# Substitutions in a minibinder against a family 19 glycoside hydrolase

The target is a glycoside hydrolase family 19 catalytic domain-containing protein from Pseudomonadota. Its binding site combines helices and loops, offering aromatic, aliphatic and charged side chains alongside exposed backbone.

Target sequence: MAFDDSKFWAEIREKRLFGTSISQSKVDGTSLIIRQAAKRSICLRYLAYALATAFHETATSMQPITEYGGRRYFDKYDSGKLAKALGNTQNLDGDGFVYRGRGYVQLTGQRNYSLAGSQLGIDLVKHPDLALDPEHAADIMFVGMSEGWFTGQKLSDYLDRTPPDYVSARRIINGTDCANKIAGYARIFEKALIAGGY

Starting binder, 79 residues: DDEDESEEERQARIARRFRYHRAVRRNAQRNVLSQLARAGGVSPEELSEKAAALLGGNDEELRRLIEEDEEEEAEERRR

The two are predicted to dock like this:
């Protein structure tokens, strides 16, 4: 059964999730995430939460984003505890800038770029800008949240429950910052996905 | 077109661009803090106050960068 985009977007508009109007760029980004989820057989609850996460992490743009800043801003990622945590070399030749946040979930640090590249079969250490390819960005989000790349916590830890624990699922990406807000987004996306027949 | 944009409209556009990138920067910083917390075996909540100093950056610097990029982009359009 084919997904019904118009029913999906009707539910989104009724809840005013994107405000009073929805740009084509936001439609395109959201639709791409849904298509990539279908290719990977991502279940409805996991997709609803992934969409909610992308909505929050991209400041509602639904497009893969590069972290904004000049080289000096990223020098902090090249030294001390931050460099060690990120797996960046502690030097001044730019690993902090090279492996700055990208995508729907802000993949950051040489360790995570190496892990994601290995899992997806692409060389993200040599070609970090490939993390901005929308299909790769979506795959990084789905696989990373399913496998616990960010915090060790996984979609299955929270969303296989009855009812699903959308609030605690924030721990997959972060601690508890914005947990209730993102859970609210997930519930809206869930209803919209049901309406579209996902 | 650009020629009809008032200074008020230009400033409103820059403010929206600033708010957008401020939000993205804050999300990226939280992801970095989560990696630091995991490496140190602590929760991100335990790091929140002390880790802000490690991340650096401020809203004034971000606004300046955006204003510089807007000026550069405007000059490119005039060529």
């Amino acid at each position: 059964m084919a997904f019904d985009d118009s029913k999906f977007w009707a539910e989104i508009r009724e809840k005013r999730l994107f405000g009073t109007s929805i740009s084509q760029s936001k439609v395109d980004g959201t639709s791409l995430i849904i298509r990539q989820a279908a290719k990977r057989s991502i279940c409805l609850r996991y997709l609803a939460y992934a969409l909610a996460t992308a909505f929050h992490e991209t400041a509602t743009s639904m497009q893969p984003i590069t972290e904004y800043g000049g080289r000096r801003y990223f020098d902090k990622y090249d030294s001390g505890k931050l460099a060690k945590a990120l797996g960046n070399t502690q030097n001044l030749d730019g690993d902090g800038f090279v492996y700055r946040g990208r995508g729907y979930v802000q993949l950051t640090g040489q360790r995570n770029y190496s892990l994601a590249g290995s899992q997806l079969g692409i060389d993200l250490v040599k070609h970090p800008d490939l993390a901005l390819d929308p299909e790769h960005a979506a795959d990084i989000m789905f696989v990373g949240m399913s496998e616990g790349w960010f915090t060790g916590q996984k979609l299955s830890d929270y969303l296989d429950r009855t009812p699903p624990d959308y609030v605690s699922a924030r721990r997959i990406i972060n601690g508890t910052d914005c947990a209730n807000k993102i859970a609210g987004y997930a519930r809206i996306f869930e209803k919209a996905l049901i309406a579209g027949g996902y | 077109d650009d020629e009809d944009e008032s200074e008020e409209e230009r400033q409103a556009r820059i403010a929206r661009r600033f708010r957008y990138h401020r939000a993205v920067r804050r999300n990226a910083q939280r992801n970095v803090l989560s990696q630091l917390a995991r490496a140190g075996g602590v929760s991100p909540e335990e790091l929140s106050e002390k880790a802000a100093a490690l991340l650096g950056g401020n809203d004034e610097e971000l606004r300046r960068l955006i204003e510089e990029d807007e000026e550069e982009e405007a000059e490119e359009r005039r060529r």

All structures are computed, and each outcome describes how binding is predicted to change, with nothing measured. Every candidate is compared with the parent sequence, the best design so far. Substitutions always refer to the binder.

## 1. R25Q + Q35Y + L65F + D69S

Predicted binding is greatly reduced, and no reliable pose emerges. In the parent, binder Arg25 and Asp69 hydrogen-bond to target Tyr68, Leu65 rests on target Gly69, and Gln35 bonds to target Thr108 and Asn112. Shorter residues at 25 and 69 may fall short of their partners, while the new rings may crowd the interface.

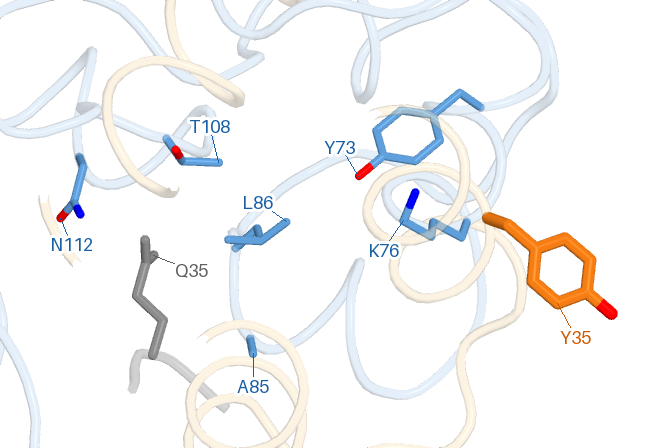
Q35Y on the parent's pose near target Leu86, Thr108 and Asn112, with the old side chain gray, the new one orange and target residues blue. Only one of the repeated predictions is pictured each time, with dashes for its possible hydrogen bonds; the text follows the consensus of the predictions, so the two can differ.

## 2. R17N + Y20W + A39S + L65Y

This candidate comes out far behind in the prediction, without a dependable placement. Binder Tyr20 originally lies against target Ala59, Ser61 and Ile65 and hydrogen-bonds to Ser61; tryptophan is bulkier and lacks its hydroxyl. Ser39 and Tyr65 add polarity where the parent touches target Ala85 and Gly69, while Arg17 only grazes the target. No single cause can be identified.

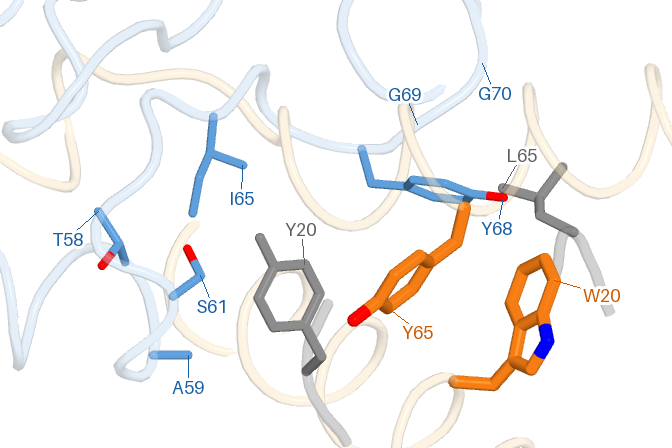
Y20W and L65Y on the parent's pose, near target Ala59, Ser61, Tyr68 and Gly69.

## 3. V24A + N27Q + V32H + Q35S

These substitutions are predicted to be severely damaging, leaving the pose uncertain. Binder Val32 normally sits among target Tyr77, Leu82, Leu86 and Thr108, a largely nonpolar setting that may suit histidine poorly. Lengthening Asn27 could disturb its hydrogen bonds to target His56 and Glu57, while positions 24 and 35 lose reach.

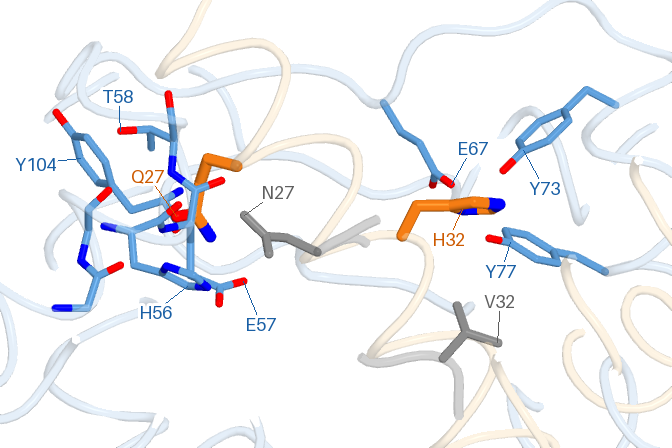
V32H and N27Q on the parent's pose, with target His56, Glu57 and Tyr77.

## 4. R30Q + L62K + D69N

Predicted binding falls sharply. Binder Gln30 escapes the arginine's proximity to positively charged target Arg170 but forfeits the salt bridge with target Asp177. In helix 3, Lys62 no longer rests on target Tyr68 and Asn69 hardly reaches it. Binder Tyr20 also loses its hold on target Ser61. Weakening at separate places probably adds up.

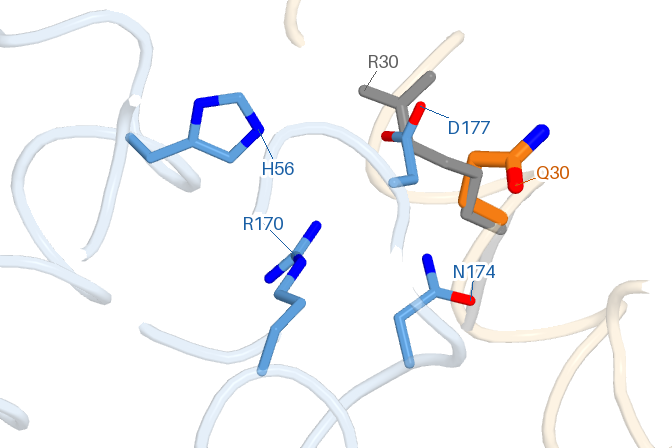
R30Q beside target Arg170, Asn174 and Asp177.

## 5. H21I + N27F + L65A

The candidate finishes well behind in the prediction and has no trustworthy pose. Phenylalanine cannot supply the side-chain hydrogen bonds with which binder Asn27 engages target His56 and Glu57. Replacing His21 and Leu65 may also loosen packing on target Tyr68 and Gly69.

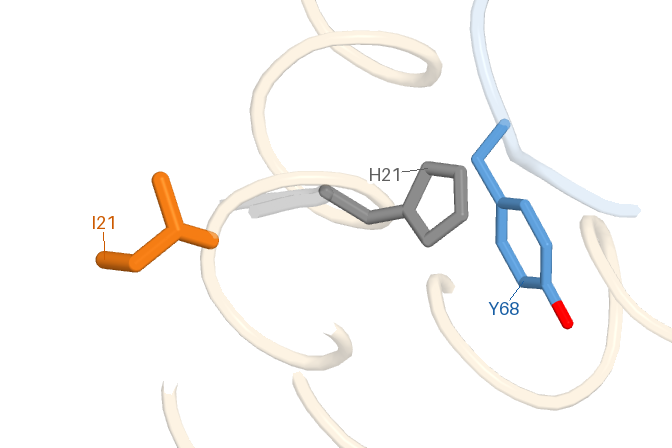
H21I on the parent's pose, next to target Tyr68.

## 6. H21F + V24L + A28Q + R30L

A large reduction in binding is predicted, and the binder cannot be placed with confidence. Its Ala28 fits against target Glu67 and Gln106, and its Val24 against target Ile65, so larger residues may hold helix 1 away from the surface. Leu30 cannot form a salt bridge, and Phe21 changes the ring facing target Tyr68. Their separate effects are unresolved.

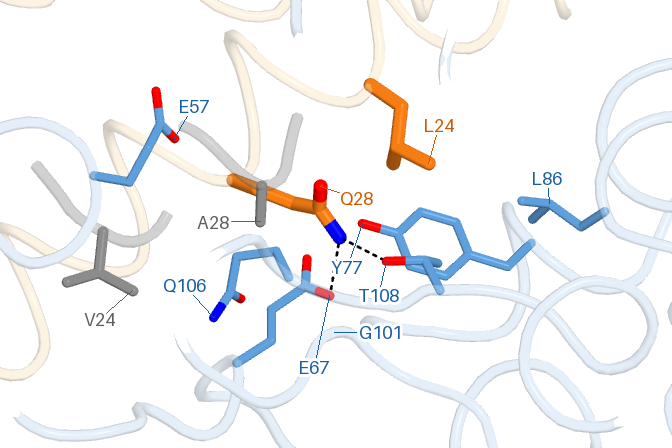
A28Q and V24L with target Glu57, Glu67 and Gln106.

## 7. D1S + V24T + R30L + I66V

This set is predicted to be highly damaging, with no settled pose. Binder Asp1 has no lasting target contact, Thr24 preserves valine's shape beside target Ile65, and Val66 only trims a side chain facing target Tyr68. Leu30 removes the charge that pairs with target Asp177, but the parent's contacts do not readily explain so large a loss.

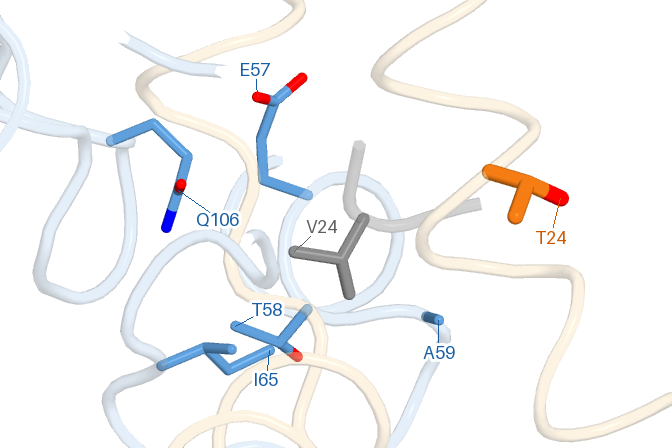
V24T on the parent's pose, near target Thr58 and Ile65.

## 8. N27H + N31S + L36Y + L55D

Predicted binding is much reduced, and the geometry is unreliable. Both replaced binder asparagines hydrogen-bond to target Glu57, with Asn31 also reaching the backbone of target Val105. Histidine and serine may not reproduce that arrangement. Tyr36 adds bulk opposite target Lys81, Leu82 and Ala85, and Asp55, at a position without steady target contact, could affect the binder's fold.

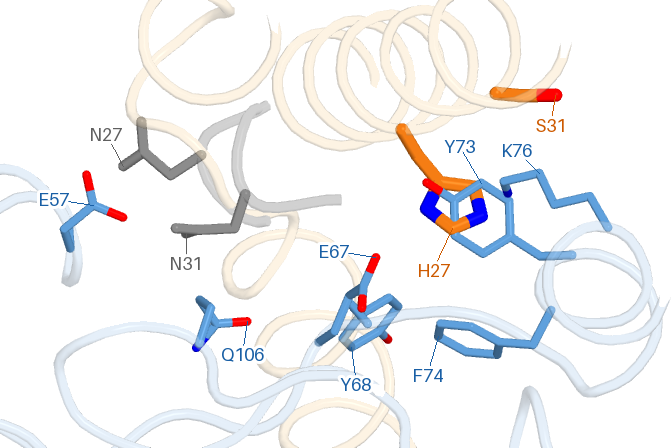
N27H and N31S on the parent's pose, with target Glu57, Glu67 and Gln106.

## 9. R38W + E45R + L54E + I66L

The prediction puts this candidate far behind. Binder Trp38 lies against target Thr151 and Gly152, trading arginine's hydrogen bonds to the Gly148 and Trp149 backbone for one to Thr151. Binder Gln35 leaves target Leu86 and Thr108 for Phe150, suggesting a local shift. Glu54 puts charge where leucine brushed target Leu82, Arg45 stays clear of the target, and Leu66 still meets target Tyr68. These changes only partly explain the drop.

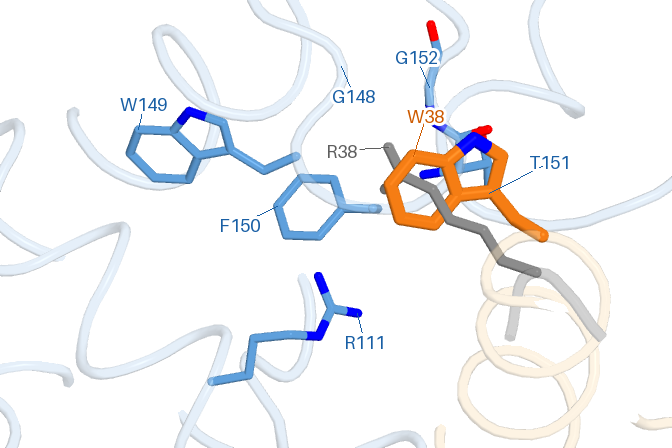
R38W beside target Trp149, Thr151 and Gly152.

## 10. S34A + K50F + I66V

Predicted binding is improved. Binder Phe50 settles against target Lys81, Leu82 and Ala85, where lysine made no stable contact, plausibly covering nonpolar surface with its ring. Ala34 exchanges serine's hydrogen bond to target Asn174 for packing, and Val66 retains contact with target Tyr68. Binder Asn31 gains a hydrogen bond to target Arg170. The contributions cannot be separated, and all three substitutions enter the parent sequence.

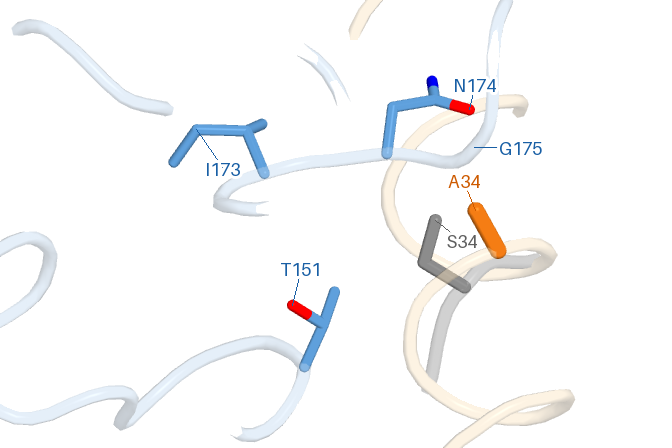
S34A near target Ile173, Asn174 and Gly175.

## 11. N27D + E49S + L65F

This candidate comes out behind in the prediction. Binder Asp27 keeps a hydrogen bond to target His56 and forms a salt bridge with Arg170, but sits near the target's acidic Glu57 and Asp177. Repulsion may outweigh the new pairing, and binder Asn31 loses its bond to Arg170. Ser49 gives up a faint contact with target Lys81, while Phe65 extends its packing to target Gly70. The parent is retained.

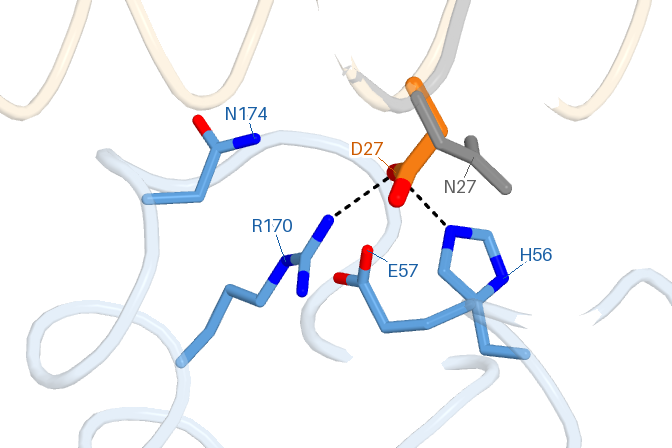
N27D among target His56, Glu57, Arg170 and Asn174.

## 12. R25N + N31E + A34V + A53R

The combination is predicted to be very damaging and yields no credible pose. Binder Asn31 hydrogen-bonds to target Glu57, Arg170 and Asn174, and glutamate here would probably be repelled by Glu57. Asn25 may be too short to reach the target Tyr68 backbone. Val34 and Arg53 enlarge alanines lying close to target Asn174 and Lys76, respectively.

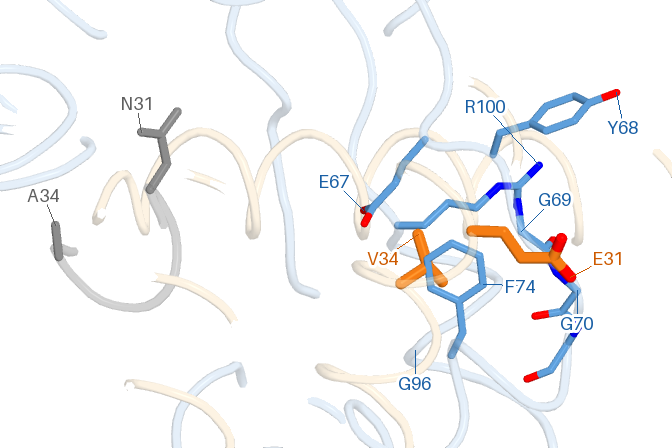
N31E and A34V on the parent's pose, with target Glu67, Tyr68 and Arg100.

## 13. V24T + Q35N + L36V + R38A

Here the candidate comes out ahead in the prediction and becomes the parent sequence. Binder Gln35 had touched target Phe150 and bonded to the Ile173 backbone; the shorter Asn35 instead hydrogen-bonds to target Arg111, Asn112 and the Phe150 backbone. Ala38 stays against target Thr151 while removing a positive charge near target Arg171. Thr24 adds contact with target Thr58, and Val36 still meets target Ala85 and Leu86. Better polar pairing and less repulsion are plausible reasons, though neither is isolated.

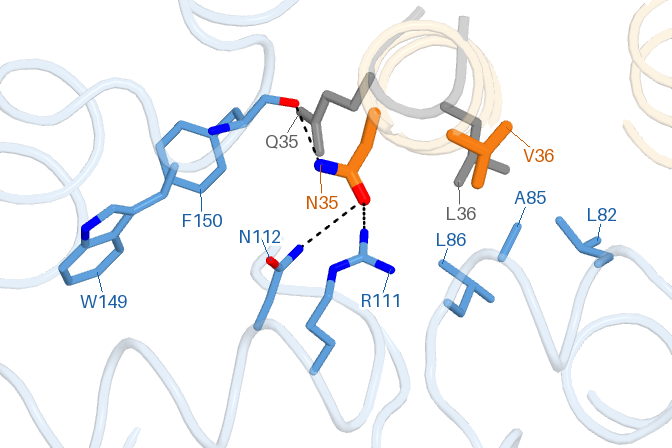
Q35N and L36V with target Ala85, Leu86, Arg111, Asn112 and Phe150.

## 14. Y20R + V32A + A38V

Predicted binding is reduced. Binder Arg20 only skims target Ala59, losing tyrosine's packing and its hydrogen bond to target Ser61. Ala32 scarcely reaches target Thr108, which valine covered, while Val38 maintains contact with target Thr151. Poorer surface coverage at 20 and 32 is a likely explanation.

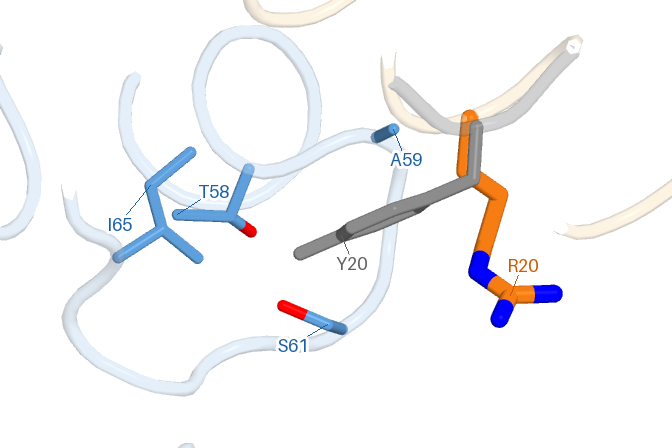
Y20R near target Ala59, Ser61 and Ile65.

## 15. T24D + V36K + E46S + L65Y

These substitutions are predicted to be strongly damaging, and the placement becomes doubtful. Asp24 and Lys36 introduce charges where the binder rests on target Ile65 and Leu86, respectively, which may be costly to bury. Ser46 cannot keep glutamate's salt bridge with target Lys81, and Tyr65 adds bulk beside target Tyr68 and Gly69.

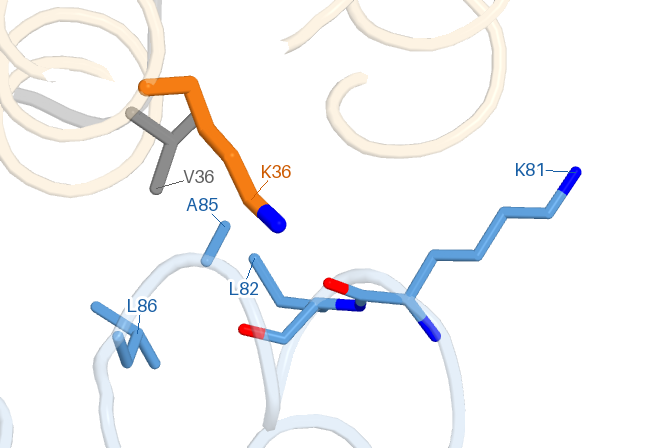
V36K on the parent's pose, facing target Lys81, Leu82, Ala85 and Leu86.

## 16. Y20F + R30L + N35Q

This set is predicted to be tolerated, with binding essentially unchanged, so the parent stays. Binder Phe20 keeps contact with target Ala59 but loses Ser61. Gln35 retains the hydrogen bond to target Asn112 but not those to Arg111 or Phe150. Leu30 still touches target Asp177, and binder Arg26 takes over the salt bridge, which may compensate. R30L is therefore acceptable in this setting, despite the predicted losses in candidates 6 and 7.

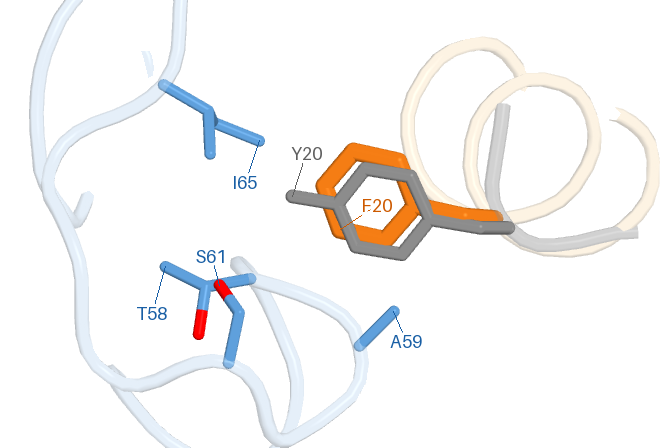
Y20F beside target Ala59, Ser61 and Ile65.

## The resulting design

Candidate 13 is the best overall, carrying V24T + S34A + Q35N + L36V + R38A + K50F + I66V. Its predicted binding is greatly improved over the start, and its interface is modelled with confidence.

Final sequence: DDEDESEEERQARIARRFRYHRATRRNAQRNVLANVAAAGGVSPEELSEFAAALLGGNDEELRRLVEEDEEEEAEERRR

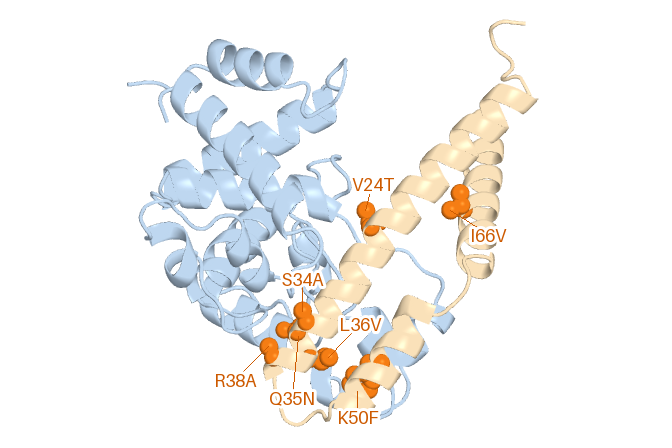
The final complex, with the target pale blue, the binder pale orange and side chains that differ from the start as orange spheres.

## What the predictions favor

Because substitutions come in groups, these preferences are inferences. Binder helix 1 carries most of the interface. The predictions favor asparagines at 27 and 31, hydrogen-bonding around target Glu57, and an amide at 35 that reaches target Asn112. They also favor an aromatic ring at 20, arginine at 25, and compact uncharged residues at 24, 28, 34 and 38, with valines at 32 and 36. A binder arginine can pair with target Asp177 from either 30 or 26.

In helix 2, the favored design covers the target's Lys81 and Leu82 with Phe50 and Leu54 and pairs Glu46 with Lys81. Binder His21, aliphatic residues at 62, 65 and 66, and Asp69 surround target Tyr68.

The predictions argue against acidic residues near target Glu57, charges on nonpolar contact surfaces, extra bulk at close-fitting positions, and trimming side chains until they no longer reach the target.